# Tuning a nanobody against the toxin YafO

YafO is a bacterial toxin. The site considered here combines strand residues with neighbouring helices, mixing hydrophobic side chains with charged and polar ones.

Target sequence: MIRVFTSKLLVEALTPEERQALIADFKQYKAGILPAAFGKDVPYDHAFNLDVIKQEQVRHIHLAESSVGFPVLLTQMKRTSDTHLAYCRGFRNDNCYLLMAILQPNAHQLARSNQVMYQLGVMAQLFRQKF

Starting nanobody: QVQLVETGGGLVQAGGSLRLSCAASGNTSYIDKMGWYRQAPGKQRELVAAITRGGNTNYADSVQGRFTISRDNAKNAVYLQMNSLTPEDTAVYFCNADVADDPGELFFEQYWGQGTQVTVSS

A model of the two together, with the target as the first chain:
């Protein structure tokens, strides 16, 4: 049984319907069912990423930019976009996850911002200290 | 953890009214937003109305002016008064709550009730 939390940032950025749909997709994803909206899922582990991002194991999922989702035949690793869901797993409780932010537009450019990434790193750190 | 229980659903003729109630129990100290969603057969779940701890409301366009959401913070309960019902309002109605992890309100978890059926006959 997994537990999914959202940051205050996401609560303020999404309508209740959008948040409910995202959480449902994320729970299905972690139960082994790849949603049409979800693509490539990788950590932020490049040399330019801040240490806190790497230490807290912040990851991102590429999100489909159309309502239809990614093409069904495309493998997950080939499903790329410039809209990314940043998230992390709990430290003590490996069934807990925090959805932190949707980086858009130009998520790759936003991920090079130390201000943006520091906020995500601190969120992940606080979450993982509690969970 | 929080548990949500809906009551008040049923069968009603078009033009009629129903009042739904939802009571929260368990670790309820930090419930922030509560609301109602509905799901008709073959459709996705959609927001009907939401209300914050401070009383700010948000309604779907299709129910604006006919439905009223209200909240009793002391009882951790939310209510939906549904007037001028039409067959398009037929659905299972689910109570929803956002619960903050602590007074800091940094991390939020959604909770859902089991749903109550509302059927509006013509």
């Amino acid at each position: 049984m997994i537990r999914v939390f959202t940051s205050k940032l996401l609560v303020e950025a999404l309508t209740p319907e959008e948040r409910q749909a995202l959480i449902a997709d994320f729970k299905q994803y972690k139960a082994g069912i790849l949603p049409a909206a979800f693509g490539k899922d990788v950590p932020y582990d490049h040399a330019f990423n801040l240490d806190v991002i790497k230490q807290e194991q912040v990851r991102h999922i590429h999100l489909a930019e159309s309502s239809v989702g990614f093409p069904v035949l495309l493998t997950q690793m080939k499903r790329t976009s410039d809209t990314h869901l940043a998230y992390c797993r709990g430290f003590r409780n490996d069934n807990c996850y925090l959805l932190m932010a949707i980086l858009q537009p130009n998520a790759h450019q936003l991920a090079r911002s130390n201000q943006v990434m520091y906020q995500l790193g601190v969120m992940a750190q606080l979450f993982r200290q509690k969970f | 953890q929080v548990q949500l229980v809906e009551t008040g659903g049923g069968l009603v003729q078009a033009g009629g009214s129903l009042r739904l109630s939802c009571a929260a129990s368990g670790n309820t100290s930090y419930i922030d937003k509560m609301g109602w969603y509905r799901q008709a057969p073959g459709k996705q779940r959609e927001l009907v109305a939401a209300i914050t701890r401070g009383g700010n409301t948000n309604y779907a366009d299709s129910v604006q002016g006919r439905f009223t959401i209200s909240r009793d913070n002391a009882k951790n309960a939310v209510y939906l008064q549904m007037n001028s019902l039409t067959p398009e309002d037929t659905a299972v109605y689910f109570c929803n709550a956002d619960v903050a992890d602590d007074p800091g309100e940094l991390f939020f978890e959604q909770y859902w009730g089991q749903g109550t059926q509302v059927t509006v006959s013509s």

Every structure and binding effect described here is a computational prediction, not a measurement. Residues are numbered sequentially along each chain, without an antibody numbering scheme.

The nanobody's CDR3 loop makes most of the starting contacts, including backbone hydrogen bonds from Leu106 and Phe108 to YafO's Lys8 and Thr6. Mutations are always in the nanobody, and each variant is built on the running best, initially the starting design.

## Phe108→Asn + Glu109→Trp

Can this pair be regarded as beneficial for engaging YafO? No, it is predicted to be highly detrimental.

Phe108 originally rests against target Lys8 and Val11, while Glu109 forms a salt bridge with target Arg3. The variant cannot be placed reliably, plausibly because it gives up both hydrophobic packing and a complementary charge.

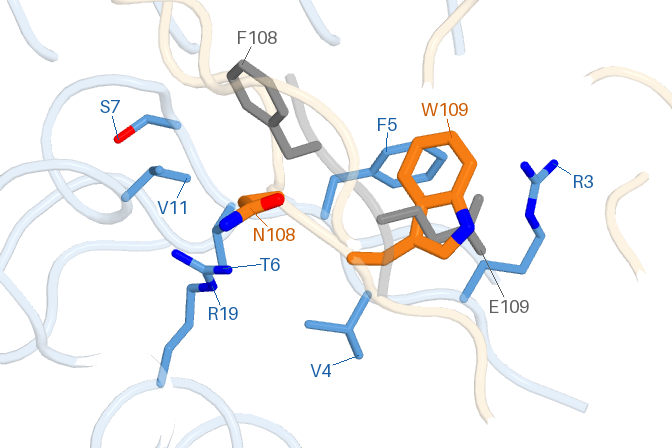
Phe108→Asn + Glu109→Trp laid onto the earlier pose near Arg3, Phe5 and Val11, with old side chains gray, new ones orange and target residues blue. Each close-up shows one of several predicted models, with close polar atoms joined by dashes; the description keeps to bonds found in a majority of the models.

## Asp102→Tyr + Phe107→Lys + Phe108→Glu

What consequence do these mutations have for binding? Predicted binding becomes far weaker.

Phe107 normally nestles among YafO's Phe5, Leu98, Leu126 and Phe127, and Asp102 pairs with target Lys130. No dependable pose emerges, but removing that salt bridge while bringing two charges to hydrophobic contacts is likely to be costly.

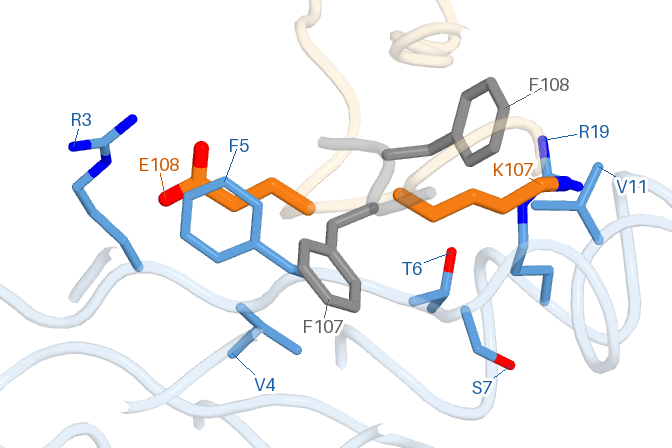
Phe107→Lys + Phe108→Glu laid onto the earlier pose, near target Phe5, Thr6 and Val11.

## Asp101→Tyr + Phe107→Leu

How would you describe this pair's impact on binding? Strongly negative, according to the prediction.

The nanobody shifts to a different pose. Asp101's salt bridge to target Lys130 disappears, tyrosine finds no lasting partner, and Leu107 only grazes target Phe5, Thr6 and Val11. Either mutation could be responsible.

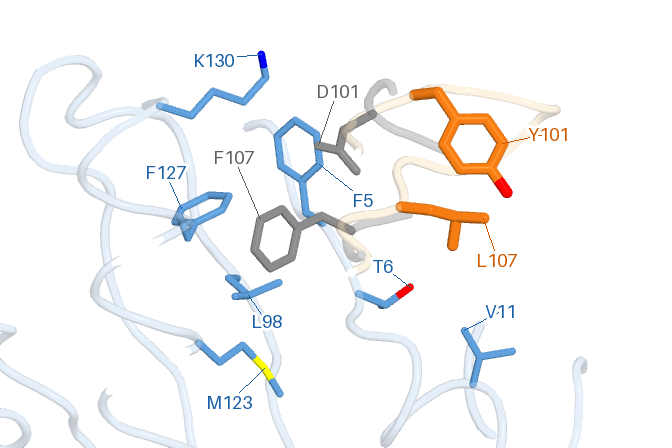
Asp101→Tyr + Phe107→Leu with target Phe5, Leu98, Phe127 and Lys130.

## Asp98→Glu + Glu109→Asp

Is binding lost when these acids trade places? Yes, computed binding declines sharply.

Asp98 and Glu109 pair with YafO's Arg19 and Arg3, respectively. The swap keeps both charges but changes each side chain's length by one carbon. Reach may therefore matter, although the resulting pose is too uncertain to show how.

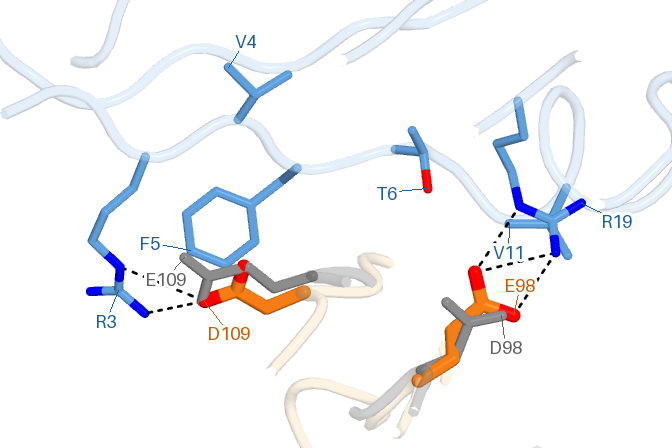
Asp98→Glu + Glu109→Asp with target Arg3, Phe5 and Arg19.

## Asp98→Pro + Asp102→Val

How does this variant compare with the running best? It is predicted to underperform by a wide margin.

Two salt bridges vanish: Pro98 hardly reaches target Arg19, and Val102 merely leans on target Lys130. The nanobody's Gln110 also stops packing against target Gln20. Lost charge pairing is a plausible cause, and proline may strain the backbone too.

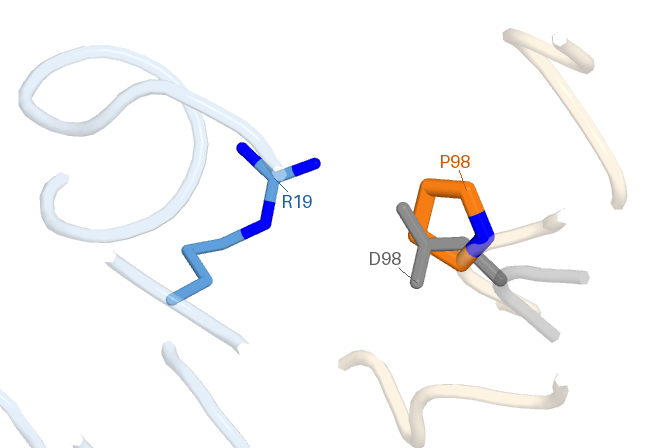
Asp98→Pro beside target Arg19.

## Phe108→Tyr + Gln110→Thr

Can these mutations be considered beneficial? Yes, predicted binding improves, and both are carried forward.

Tyr108 keeps the backbone bond to target Thr6 and the packing against Lys8 and Val11. Thr110 lies against target Gln20 as glutamine did, but adds a hydrogen bond. That bond may explain the gain, which comes despite framework Tyr37 losing its contact with target Glu17.

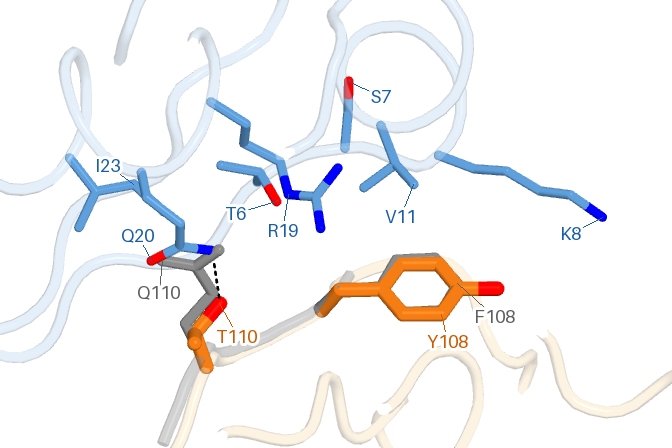
Phe108→Tyr + Gln110→Thr with target Thr6, Lys8, Val11 and Gln20.

## Phe107→Ser + Glu109→Tyr

What does this pair do to binding? Modelled binding becomes much weaker.

Small, polar serine is a poor substitute for a ring in YafO's hydrophobic patch, and tyrosine cannot reproduce Glu109's salt bridge to target Arg3. Both explanations are inferences, since the variant has no trustworthy pose.

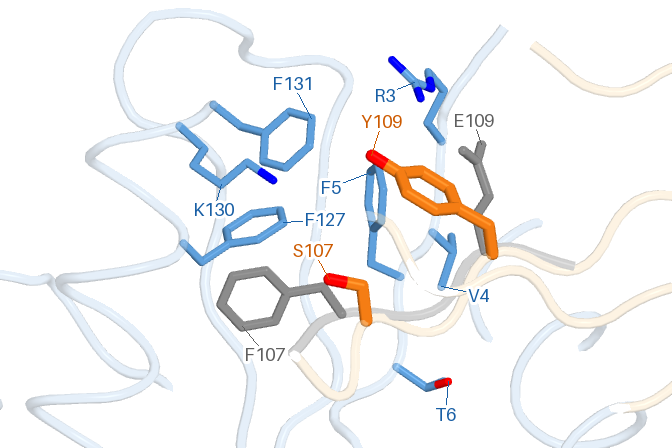
Phe107→Ser + Glu109→Tyr laid onto the earlier pose, near target Arg3, Phe5 and Phe127.

## Asp101→Gly + Phe107→Leu

What is the impact of these mutations? The expected effect on binding is strongly negative.

Leu107 still meets target Leu98 and Phe127 but loses Phe5 and Leu126. Gly101 replaces the salt bridge to target Lys130 with a backbone hydrogen bond. A new hydrogen bond between framework Trp112 and target Gln20 apparently cannot compensate.

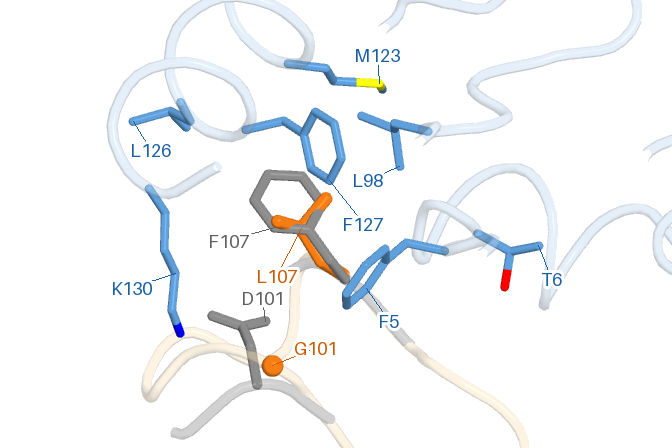
Asp101→Gly + Phe107→Leu with target Phe5, Leu98, Leu126, Phe127 and Lys130.

## Glu105→Gly + Phe107→Leu + Tyr108→Leu

Is binding lost with this trio? Yes, predicted binding declines.

Position 105 only brushes target Lys8 before and after. Leu107 again covers just Leu98 and Phe127 of the target's patch, while Leu108 retains target Thr6 and Val11 but loses Lys8. Hydrophobicity alone seems not to replace the broad faces of the rings.

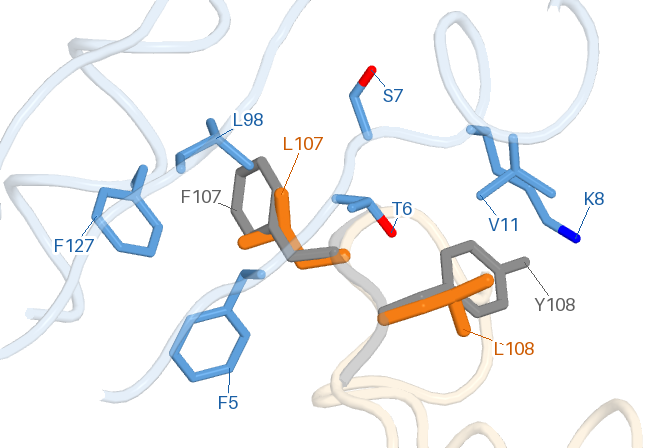
Phe107→Leu + Tyr108→Leu with target Lys8, Val11, Leu98 and Phe127.

## Asp98→Glu + Glu105→Leu + Thr110→Asn

How does this combination measure up? It is predicted to roughly match the running best, which stays in place.

Glu98 preserves the salt bridge to target Arg19, and Leu105, like glutamate, only skims target Lys8. Asn110 keeps the hydrogen bond to target Gln20 without the packing. Tolerance of Glu98 here suggests that shortening Glu109 was the main problem in the earlier acid swap.

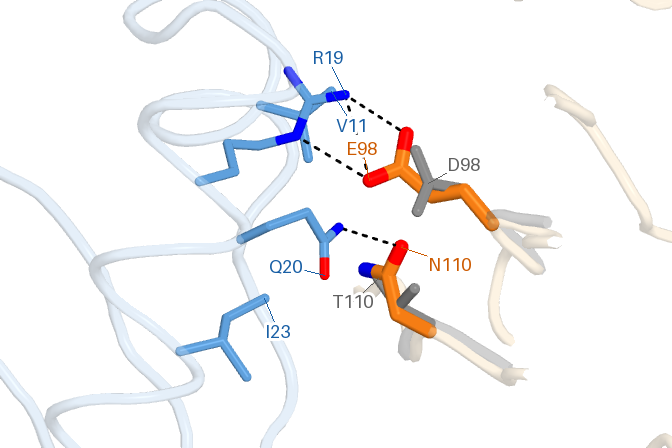
Asp98→Glu + Thr110→Asn with target Arg19, Gln20 and Ile23.

## Lys33→Thr + Glu105→Leu

Can this pair be regarded as helpful for engaging the target? Yes, the predicted benefit is large, and it becomes the running best.

In CDR1, Lys33 holds a positive charge close to YafO's Arg19. Threonine instead hydrogen-bonds to that arginine and sits against target Pro16. Leu105 now reaches target Leu126, while Leu106 and Phe107 gain packing with target Lys8 and Met123, respectively.

Replacing repulsion with a hydrogen bond is the likeliest explanation, since the previous variant carries Leu105 without a gain. Neither mutation is tested alone, however.

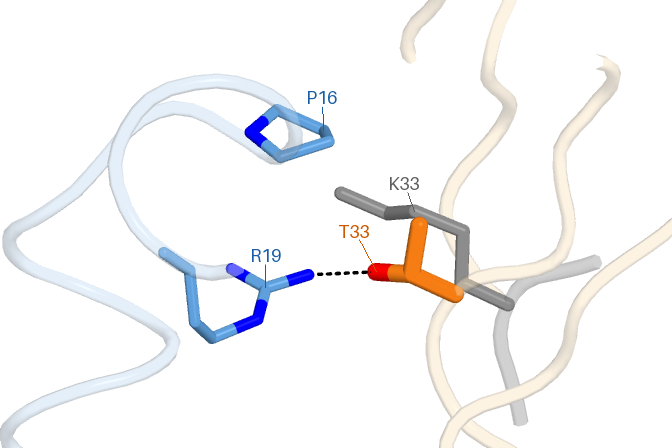
Lys33→Thr beside target Pro16 and Arg19.

## Asp98→Glu + Asp101→Ala + Thr110→Asn

What consequence does this trio have? Essentially none: computed binding is about the same, and the mutations are not kept.

Glu98 holds target Arg19 but drops aspartate's hydrogen bond to Gln20, which Asn110 still bonds to. Ala101 trades the salt bridge with target Lys130 for contact with Phe5. Packing elsewhere is both gained and lost, and that bridge appears dispensable in this setting.

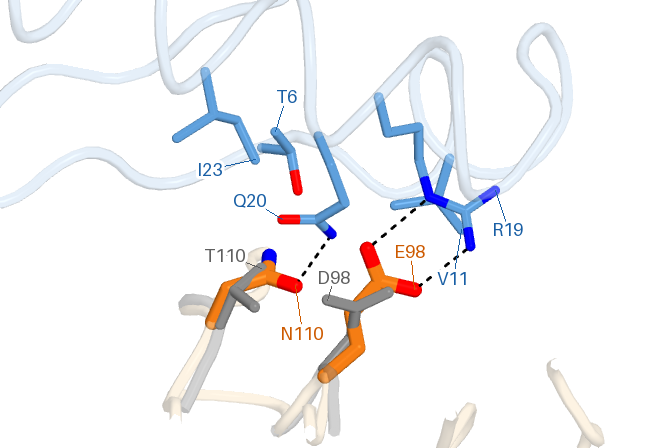
Asp98→Glu + Thr110→Asn with target Val11, Arg19 and Gln20.

## Asp102→Arg + Leu105→Gly + Tyr108→Ile

How would you describe the effect on binding? Negative, by the prediction.

Where Asp102 makes only faint contact, arginine brings a like charge near target Lys130. Gly105 gives up target Leu126, and Ile108 keeps its backbone bond but loses the packing against target Lys8. Repulsion and thinner packing probably outweigh new contacts from the nanobody's Leu47 and Asp101.

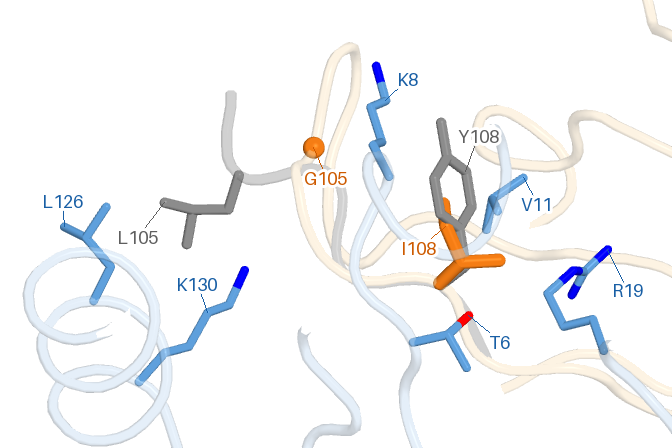
Leu105→Gly + Tyr108→Ile with target Lys8, Val11 and Leu126.

## Asn58→Tyr + Asp98→Glu + Asp102→Glu

Is binding lost with these mutations? No, it is predicted to strengthen, and all three join the running best.

In CDR2, Asn58 scarcely reaches YafO's Thr15 and Pro16, whereas the larger tyrosine lies against both. Glu98 keeps the bridge to target Arg19, and Glu102 remains peripheral. Aromatic rings pack well against proline, so Tyr58 may drive the gain, even as nanobody residues 105 to 107 shed some packing.

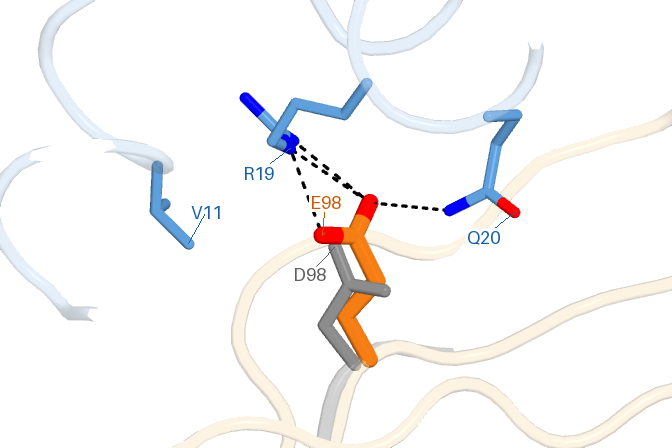
Asp98→Glu with target Val11, Arg19 and Gln20.

## Ala50→Tyr + Phe107→Val

How does this pair fare against the running best? It is expected to underperform.

Val107 contacts target Phe5 and Leu98 but abandons Leu126 and Phe127. In CDR2, Tyr50 touches target Pro16 as alanine did, while Tyr58 loses target Thr15 and Pro16. The variant may crowd one spot and underfill another.

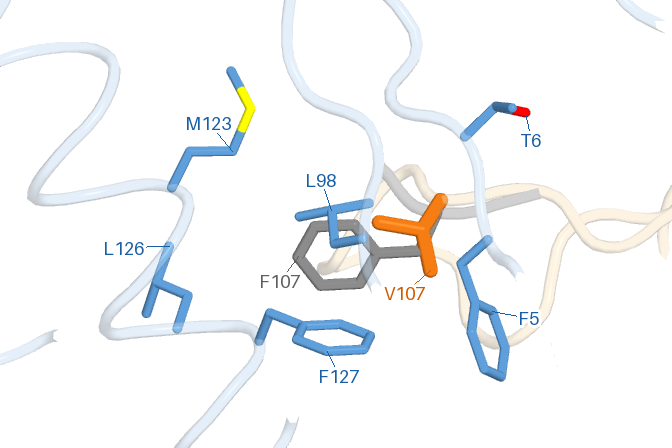
Phe107→Val with target Phe5, Leu98, Leu126 and Phe127.

## Glu98→Val + Tyr108→Asp

Can these mutations be counted as beneficial? No, they are predicted to be very detrimental.

Val98 touches target Arg19 but cannot form the salt bridge. Asp108 keeps the backbone bond to target Thr6 and adds another hydrogen bond there, yet forfeits the ring's packing against Lys8 and Val11. The extra bond seems a poor exchange for those losses.

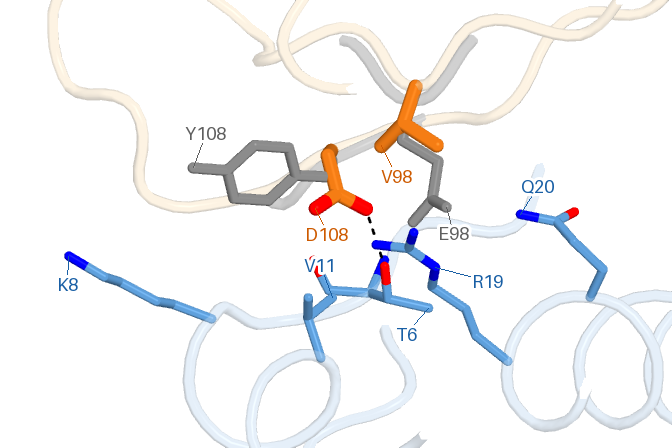
Glu98→Val + Tyr108→Asp with target Thr6, Lys8, Val11 and Arg19.

## What YafO wants from a binder

The best design overall carries Lys33→Thr + Asn58→Tyr + Asp98→Glu + Asp102→Glu + Glu105→Leu + Phe108→Tyr + Gln110→Thr. It is predicted to bind far better than the start, with a confidently modelled interface.

Final sequence: QVQLVETGGGLVQAGGSLRLSCAASGNTSYIDTMGWYRQAPGKQRELVAAITRGGNTYYADSVQGRFTISRDNAKNAVYLQMNSLTPEDTAVYFCNAEVADEPGLLFYETYWGQGTQVTVSS

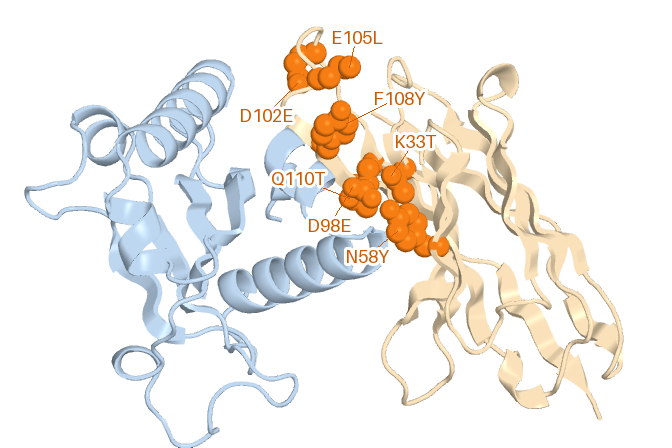
The final complex, with YafO pale blue, the nanobody pale orange and side chains that differ from the start as orange spheres.

The predictions favor an aromatic core in CDR3: Phe107 against target Leu98, Leu126 and Phe127, and Tyr108 against target Lys8 and Val11, alongside backbone bonds to Thr6 and Lys8. Around it, they favor acids facing YafO's arginines, with aspartate or glutamate at 98 for Arg19 and glutamate at 109 for Arg3. Small polar threonines at 33 and 110 suit target Arg19 and Gln20, and tyrosine at 58 covers target Thr15 and Pro16.

Nanobody positions 101, 102 and 105 look more flexible in what they accept. The predictions argue against positive charges beside target Arg19 or Lys130, losing either core ring, and possibly bulk at position 50. Because every variant combines mutations, these preferences for single positions remain inferences.